# Fitting a minibinder to a proline loop on type III pantothenate kinase

A proline sits in a surface loop of type III pantothenate kinase from Bacteroidota, its rigid ring flanked by hydrophobic side chains and by backbone groups available for hydrogen bonding. This loop was the centre of the site for an 86-residue helical minibinder. All structures and all shifts in binding described here were computed, not measured.

Target sequence: MNPILFDLGNTTAKVLDTSTHEIFRFSNDDFEGFLQKHRDRQFFGYATGSTALSLGQNPSVRLLKANDTWPLTSNYKSMATLGMDRWALCNAYFLDGHQSFLLVTMGTCITYNVVREGVFLGGAISPGWEMRYEAMNKMTAALPRVQFSETSGLLGSDTEGSLHAGVDIALLKEMEGMITDYTSTFKLNQVLICGGHSERLPKPLKNYIFAPVNYELHAIRRLYDYYAENGTL

Starting binder: SIFKIDDINDENVEEAEEMLEEVLSPEKLKELFEKFPKLEVMMDIQDFVFKLVSYFNLKGNEEKFEKYQKLYRKVMEVVELLEKLQ

Backbone model:
């Protein structure tokens, strides 16, 4: 069977047609149209946010769910609210042979995901790059909305420079510290950095790897094969 | 996948390196690009090099890790370019 694989985020979807090997990026509205145009195809993937309920009712769509059988076990207390992107990526990386690792996602939020000896232990969620800038603009009377700058300095000497230092530089310091502390505390031997804006990271720390382009689609493909082999698609 | 090795381990890593070198030869790449979409071929190469980078990182082999990390970055750039052109 040649499924269409999808990662439906909060605002955009990334889609792989396994029959043509074409990759598409859609708005969520355009994805709905694509789904209707291809009703004869099997869709397989996950969704983040409120769109998951309507997708779960479509008979052409196999939506990954928390109560599926998963290769990882978990000590996380609230599996029902764990983002499926965090969970699916960790399970796929585990299926690829990695048993003790930190998986960091970079999107709307930054998430840190600790897996030790095949057990998901949890981690952290912090605001993503754009969310940090947006919050300071929206939650204050006078701070402007500025964008990421590759030339940000540690010391801001005007308002825009202060925002860049407090977002771009401080976020990199957060990630460096979190990666270091998680790997040492939980004896992790791999760190995988996934998702958008990963290209903004500074010189590599030891023992971390950027995920391949379109790693989420690889992860979904790996899970498709896992469920196909187990007869639980 | 154009590679016959699913997992890279101590027993097959030298074979995996040789296979990658053969696949990256101009003659083999030309053959693959004639048979398959360029994006598909380059994504398979990206994924295989990722496995090599991961293997040598786990083994603490800094020389091989840096070698394959450099290749991996270039392959990722090519994949990104090909996506923009489709």
């Amino acid at each position: 069977m040649n499924p269409i694989l999808f990662d439906l985020g909060n605002t955009t979807a990334k889609v792989l047609d396994t029959s043509t090997h074409e990759i598409f990026r859609f708005s969520n509205d355009d994805f709905e149209g694509f789904l209707q145009k291809h009703r004869d195809r099997q869709f397989f993937g996950y969704a983040t946010g409120s769109t998951a309920l309507s997708l779960g009712q479509n008979p052409s769509v196999r939506l990954l769910k928390a109560n599926d059988t998963w290769p990882l076990t978990s000590n996380y207390k609230s599996m029902a609210t764990l983002g499926m992107d965090r969970w699916a990526l960790c399970n796929a990386y585990f299926l690829d042979g990695h048993q003790s690792f930190l998986l960091v996602t970079m999107g709307t939020c930054i998430t840190y995901n600790v897996v030790r000896e095949g057990v998901f232990l949890g981690g952290a969620i912090s605001p993503g790059w754009e969310m940090r800038y947006e919050a300071m603009n929206k939650m204050t009377a006078a701070l402007p909305r500025v964008q990421f700058s590759e030339t940000s300095g540690l010391l801001g000497s005007d308002t825009e420079g202060s925002l860049h230092a407090g977002v771009d530089i401080a976020l990199l310091k957060e990630m460096e510290g979190m990666i270091t502390d998680y790997t040492s505390t939980f004896k992790l031997n791999q760190v995988l950095i996934c998702g958008g804006h990963s290209e903004r990271l500074p010189k590599p720390l030891k023992n971390y790897i950027f995920a391949p382009v379109n790693y989420e689609l690889h992860a979904i493909r790996r899970l498709y094969d896992y469920y196909a082999e187990n007869g639980t698609l | 996948s154009i590679f016959k090795i699913d997992d890279i381990n101590d027993e097959n890593v030298e074979e995996a390196e040789e296979m990658l070198e053969e696949v990256l030869s101009p003659e083999k790449l030309k053959e693959l690009f004639e048979k398959f979409p360029k994006l598909e071929v380059m994504m398979d190469i990206q994924d295989f090099v990722f496995k090599l980078v991961s293997y040598f990182n786990l083994k603490g082999n800094e020389e091989k890790f840096e070698k394959y990390q450099k290749l991996y970055r270039k392959v990722m750039e090519v994949v990104e370019l090909l996506e923009k052109l489709q």

In the starting model, the binder's helices 3 and 4 lay against the target loop from I209 to N214, with binder residues Q46, F50 and Y72 gathered around the proline, P212. The binder also reached target H21, I23 and R25 on one side, and target N189 and Q190 on the other. Each mutant was made from the best design so far, called the template, and compared with it.

## Helix 4 beside target V213 and R25

The change M76E, on binder helix 4, reduced predicted binding. The methionine had rested against target V213, whereas the glutamate mutant could not be placed reliably on the target. A charge beside a hydrophobic valine may have been costly, although there were no new contacts to examine. The template kept M76.

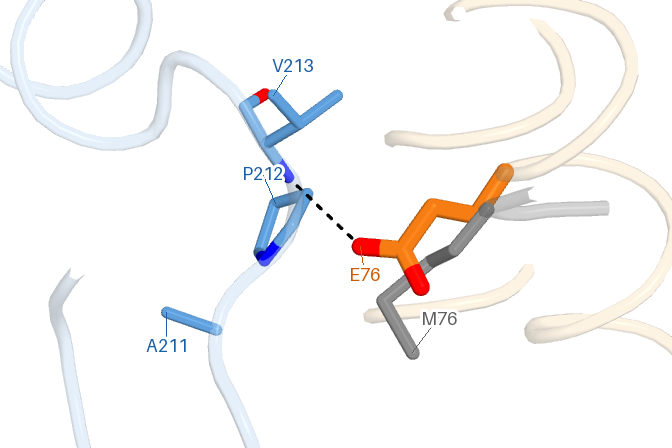
M76E beside target A211, P212 and V213, with the old side chain in gray, the new one in orange and target residues in blue. In every panel, a dashed line is a polar contact in that particular model; some don't hold up in repeat predictions, and the text doesn't count them.

With E83N, farther along the same helix, computed binding went down. The glutamate had formed a salt bridge with target R25 and a hydrogen bond with target N214. The mutant gave no dependable bound arrangement. Asparagine is shorter and neutral, so losing the charge pair was a plausible cause, and E83 stayed.

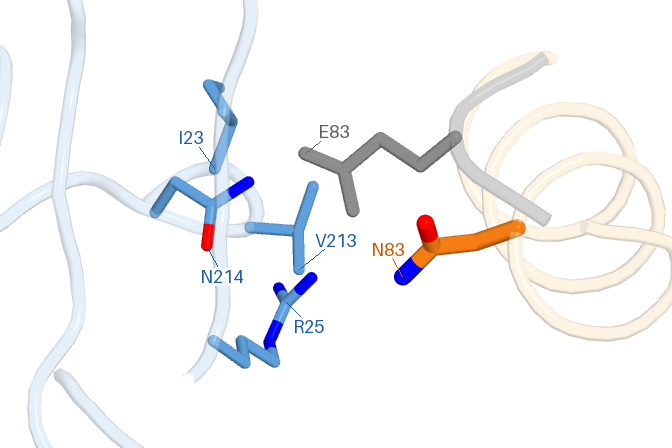
E83N with target I23, R25, V213 and N214.

## The middle of helix 3 and the binder's N-terminus

D47Y, on helix 3, had a large positive predicted effect. The aspartate had only grazed target P212, but the tyrosine reached target Y215 and H218 and hydrogen-bonded to target D96. An aromatic ring with a polar tip appeared well suited to this mixed surface. Binder P37 and M43 also gained packing on target H21 and H218, respectively, although binder D7 now lay near the like charge of target D96. This mutant became the template.

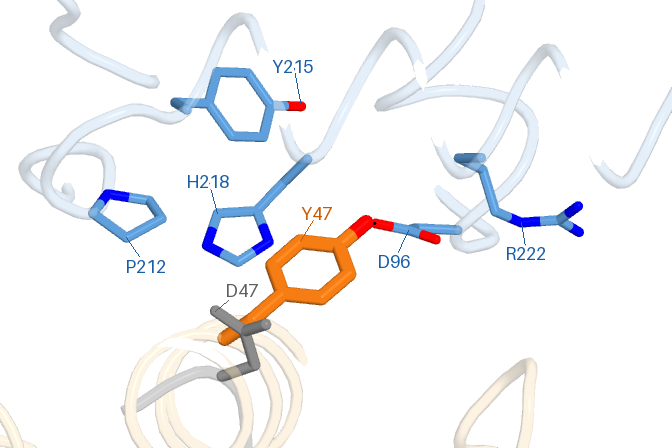
D47Y among target D96, P212, Y215, H218 and R222.

At the binder's N-terminus, S1K left predicted binding essentially unchanged. The serine had made no lasting contact with the target, and the lysine merely brushed target D225. Opposite charges meeting so loosely probably contributed little, and the change was not carried forward.

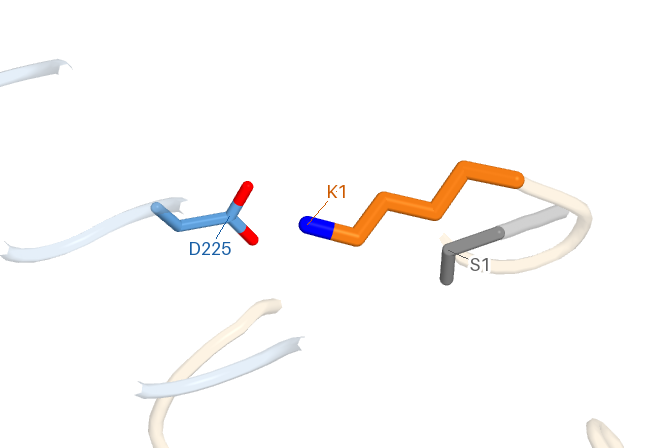
S1K near target D225.

## The flanks of the site and the proline loop

Combining S54R and L58E on helix 3 sharply reduced predicted binding. Binder S54 had hydrogen-bonded to target Y93 and, through its own backbone, to target Q190. The arginine instead engaged target H98 and I209. At position 58, leucine's packing on target N189 and Q190 gave way to a hydrogen bond from glutamate to Q190. Binder F50 also lost contact with target Y93. Either change could have been responsible, and neither was kept.

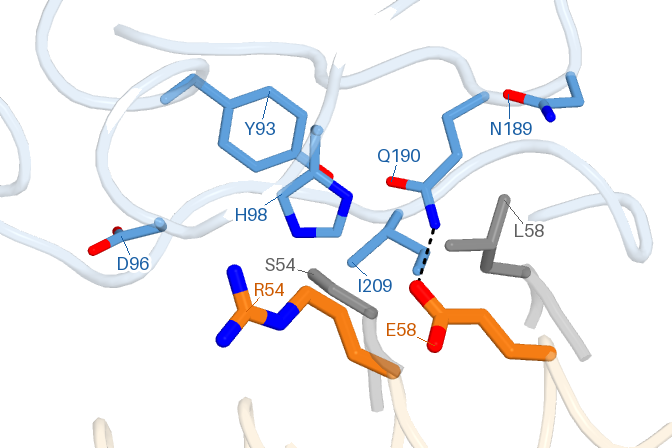
S54R and L58E with target Y93, H98, N189, Q190 and I209.

When P37Q was paired with Q46G, computed binding fell steeply. The binder's loop proline had leaned on target H21, while its replacement only skimmed target T20 and H21. On helix 3, Q46 had packed against target P212 and V213 and hydrogen-bonded to the V213 backbone. Glycine kept none of this and can also destabilize a helix, but the pairing left each change's share uncertain. Both were dropped.

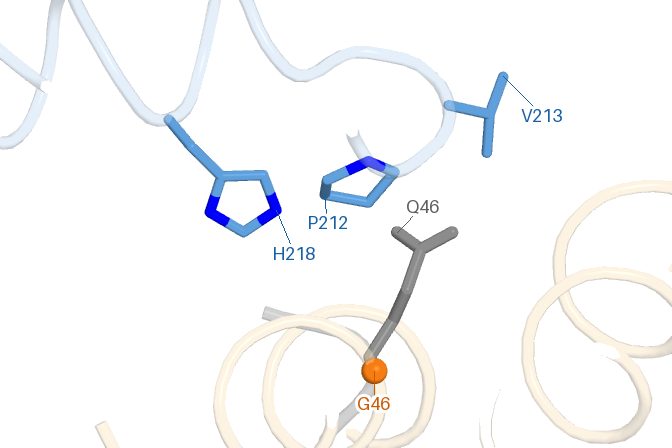
Q46G beside target P212, V213 and H218.

Back on helix 4, the predicted effect of E83H was negative. Histidine preserved the hydrogen bond to target N214 and lay against target I23, but the salt bridge to target R25 disappeared. Together with E83N, this suggested that the negative charge mattered here, and the template retained its glutamate.

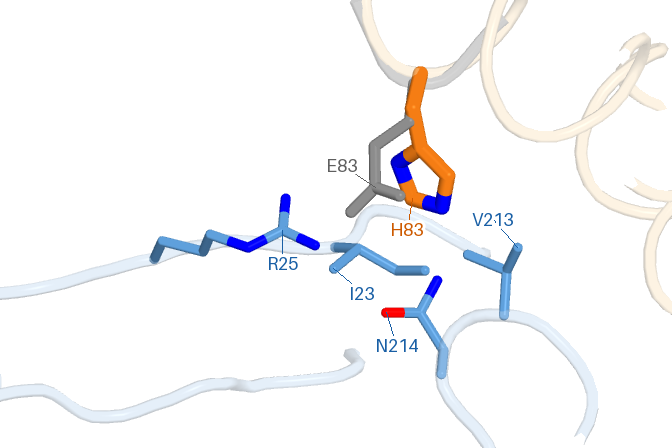
E83H with target I23, R25, V213 and N214.

F50I, in the middle of helix 3, greatly reduced predicted binding. The phenylalanine had spanned target Y93, L192, I209, P212 and Y215, whereas isoleucine reached only I209 and P212. Hydrophobic character alone seemed insufficient, since the shorter, branched side chain could not cover the same area as the ring. F50 remained.

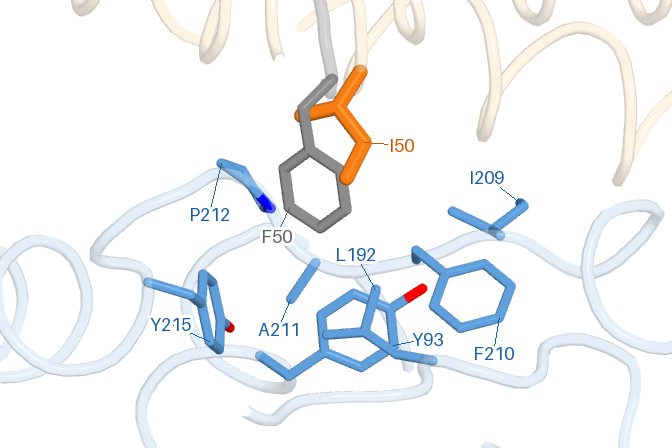
F50I among target Y93, L192, I209, P212 and Y215.

For Q46F, the predicted effect was strongly negative. The glutamine had both packed on the proline loop and bonded to the backbone of target V213, and no trustworthy placement emerged for the mutant. Phenylalanine cannot supply that hydrogen bond and may also have been too bulky for the space. The template kept Q46.

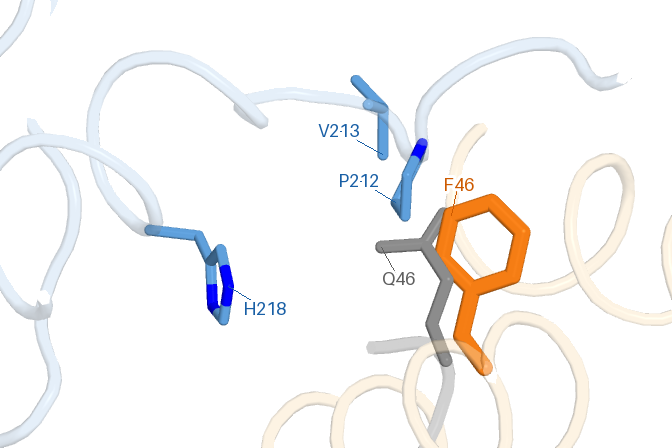
Q46F beside target P212, V213 and H218.

M76N, on helix 4, improved predicted binding. In this template the methionine made only glancing contact with target A211, P212 and V213, and asparagine likewise grazed P212 and V213. Elsewhere, binder Q46 gained a hydrogen bond to target H218, binder L39 met target I23, and binder S54 packed on target Y93, while binder Q46, V53 and V79 lost some packing on the loop.

A small, neutral side chain may have let the helices settle differently. If so, the trouble with M76E lay in glutamate's charge or length more than in polarity itself. N76 joined Y47 in the template.

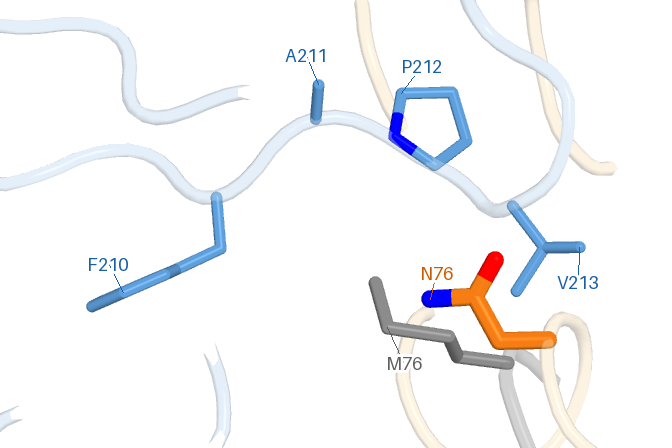
M76N against target F210, A211, P212 and V213.

With S54L, computed binding went down by a wide margin. Leucine packed against target Y93, H98 and I209, but the hydrogen bonds that position 54 had made to target Y93 and Q190 were gone. Farther away, binder P37, L39 and M43 lost contacts with target H21, I23 and H218. As with the earlier arginine, extra bulk may have shifted helix 3. The serine stayed.

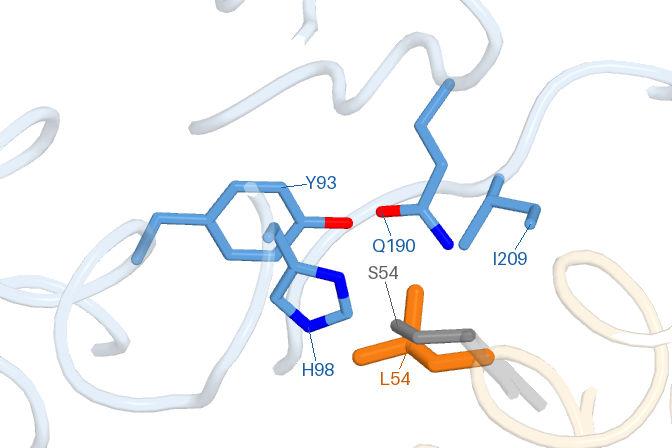
S54L with target Y93, H98, Q190 and I209.

## Along helix 4 and around the rim

Shortening a helix 4 side chain with E80D made no appreciable difference to predicted binding. Glutamate had rested on target V213, while aspartate made no persistent contact, and binder Y72 lost its packing on target F210. These contacts appeared dispensable, but with nothing gained the template kept E80.

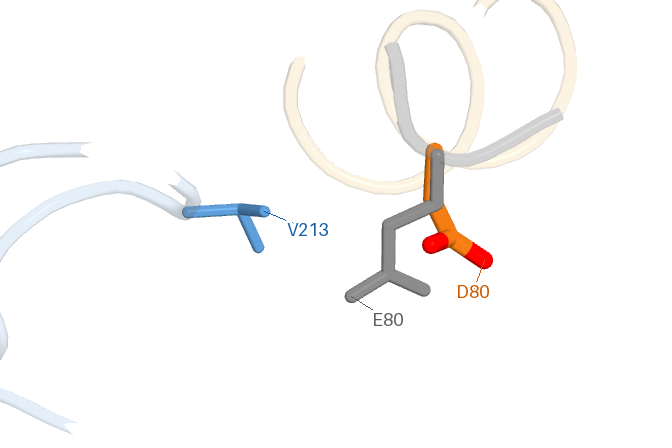
E80D near target V213.

E40R and Y72L were introduced together, and computed binding went up. On helix 3, arginine lay against target H21 as glutamate had. On helix 4, leucine kept the tyrosine's contact with target P212 but gave up its packing on target F210 and its hydrogen bonds to the F210 and A211 backbone.

Meanwhile, binder V53 and F65 came to rest on target I209, and binder Q69 on target F210. The smaller residue at position 72 may have let its neighbours approach the loop, though neither change was tested alone. Both entered the template.

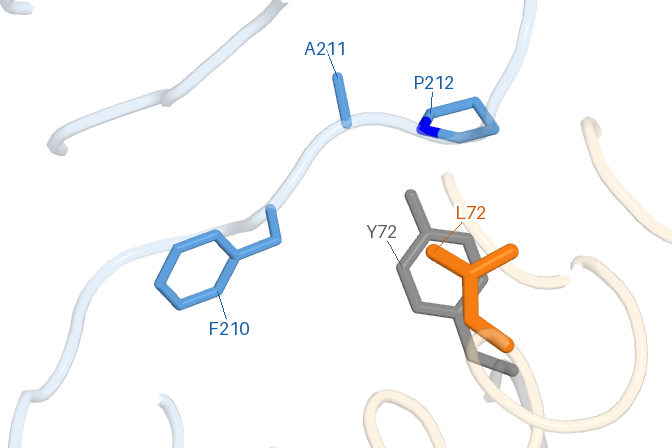
Y72L beside target F210, A211 and P212.

The double mutant L58K and E80K had a neutral predicted effect. Where L58 had packed on target N189 and Q190, lysine lay against target H98 and Q190 and hydrogen-bonded to H98 and the backbone of target G97. Binder K80 still touched target V213 and added a salt bridge to target E199. Competition from water may have limited the value of these polar contacts, and neither lysine was adopted.

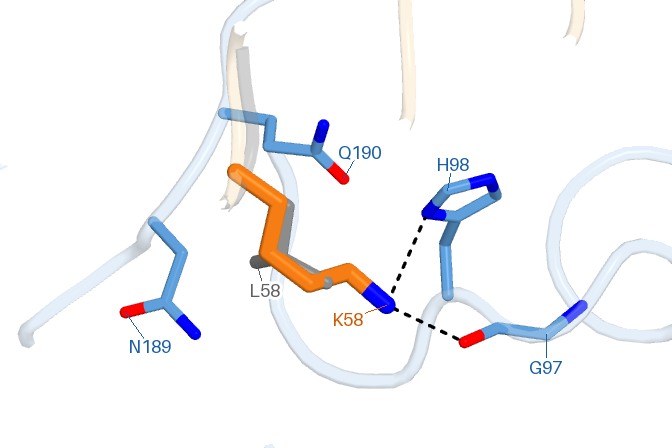
L58K with target G97, H98, N189 and Q190.

After E80M, computed binding stayed about level. Methionine rested on target V213 just as glutamate had, while binder Q69 lost its contact with target F210. Position 80 therefore seemed tolerant of quite different side chains, and the template was left as it was.

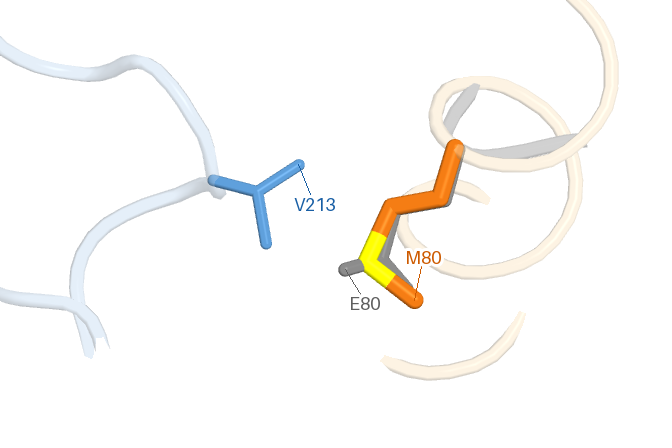
E80M near target V213.

## Helix 3 over target I209

N57W reduced predicted binding. The asparagine had hydrogen-bonded to target Q190 and to both the side chain and backbone of target N207, while touching target I209. Tryptophan kept the Q190 bond and spread across target Q190, N207, Y208 and I209, but the N207 bonds vanished and binder S54 lost its hold on target Y93. The broader packing apparently did not repay those losses, so N57 stayed.

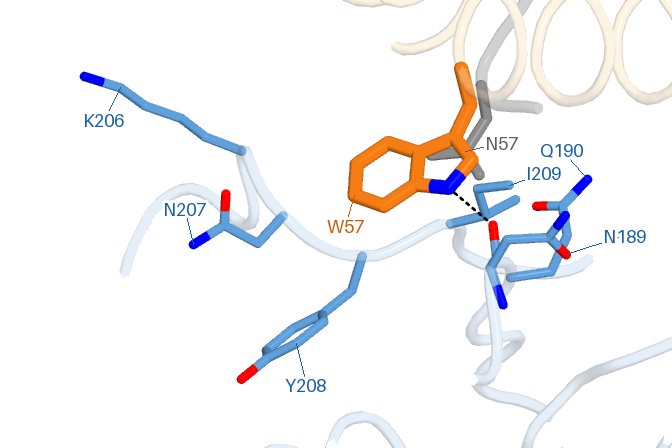
N57W among target Q190, N207, Y208 and I209.

The predicted effect of F50V was negative. Phenylalanine had covered target Y93, L192, I209, A211, P212 and Y215, and valine retained only P212. Binder F65, Q69 and N76 also lost contacts with the loop. Like F50I, this pointed to a need for a broad side chain at the centre of the interface, and the change was set aside.

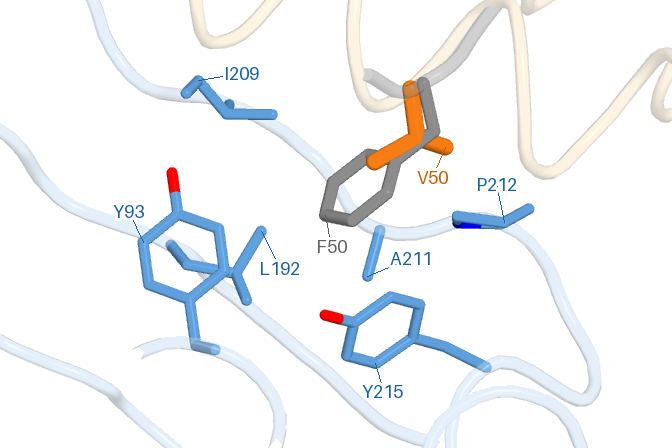
F50V among target Y93, L192, I209, A211, P212 and Y215.

## The whole interface

The best design overall carried E40R, D47Y, Y72L and M76N. Its predicted binding was greatly improved over the start, and its interface was modelled with confidence.

Final binder: SIFKIDDINDENVEEAEEMLEEVLSPEKLKELFEKFPKLRVMMDIQYFVFKLVSYFNLKGNEEKFEKYQKLLRKVNEVVELLEKLQ

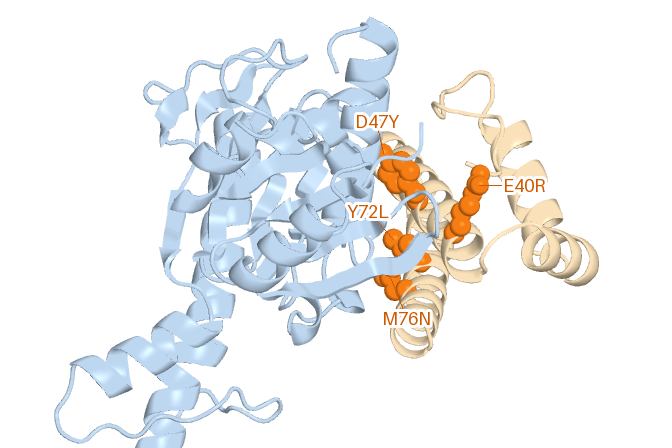
The final complex, with the target in pale blue, the binder in pale orange and side chains that differ from the start as orange spheres.

For this target, the predictions favored an aromatic centre on binder helix 3. F50 covered the hydrophobic patch around target P212, and Y47, the largest gain from a single change, combined packing on target H218 with a hydrogen bond to target D96. Around that centre they favored specific polar partners: binder Q46 for the backbone of target V213, a small serine at binder position 54 for target Y93, binder N57 for target Q190 and N207, and a negative charge at binder position 83 for target R25.

On helix 4, a compact, neutral asparagine was preferred at position 76, and leucine at 72 was favored in combination with arginine at 40. Positions 1 and 80 were largely indifferent to the changes tried. The predictions argued against shrinking F50, placing glutamate at 76, removing the charge at 83, or trading the hydrogen-bonding residues at 46, 54 and 57 for hydrophobic bulk.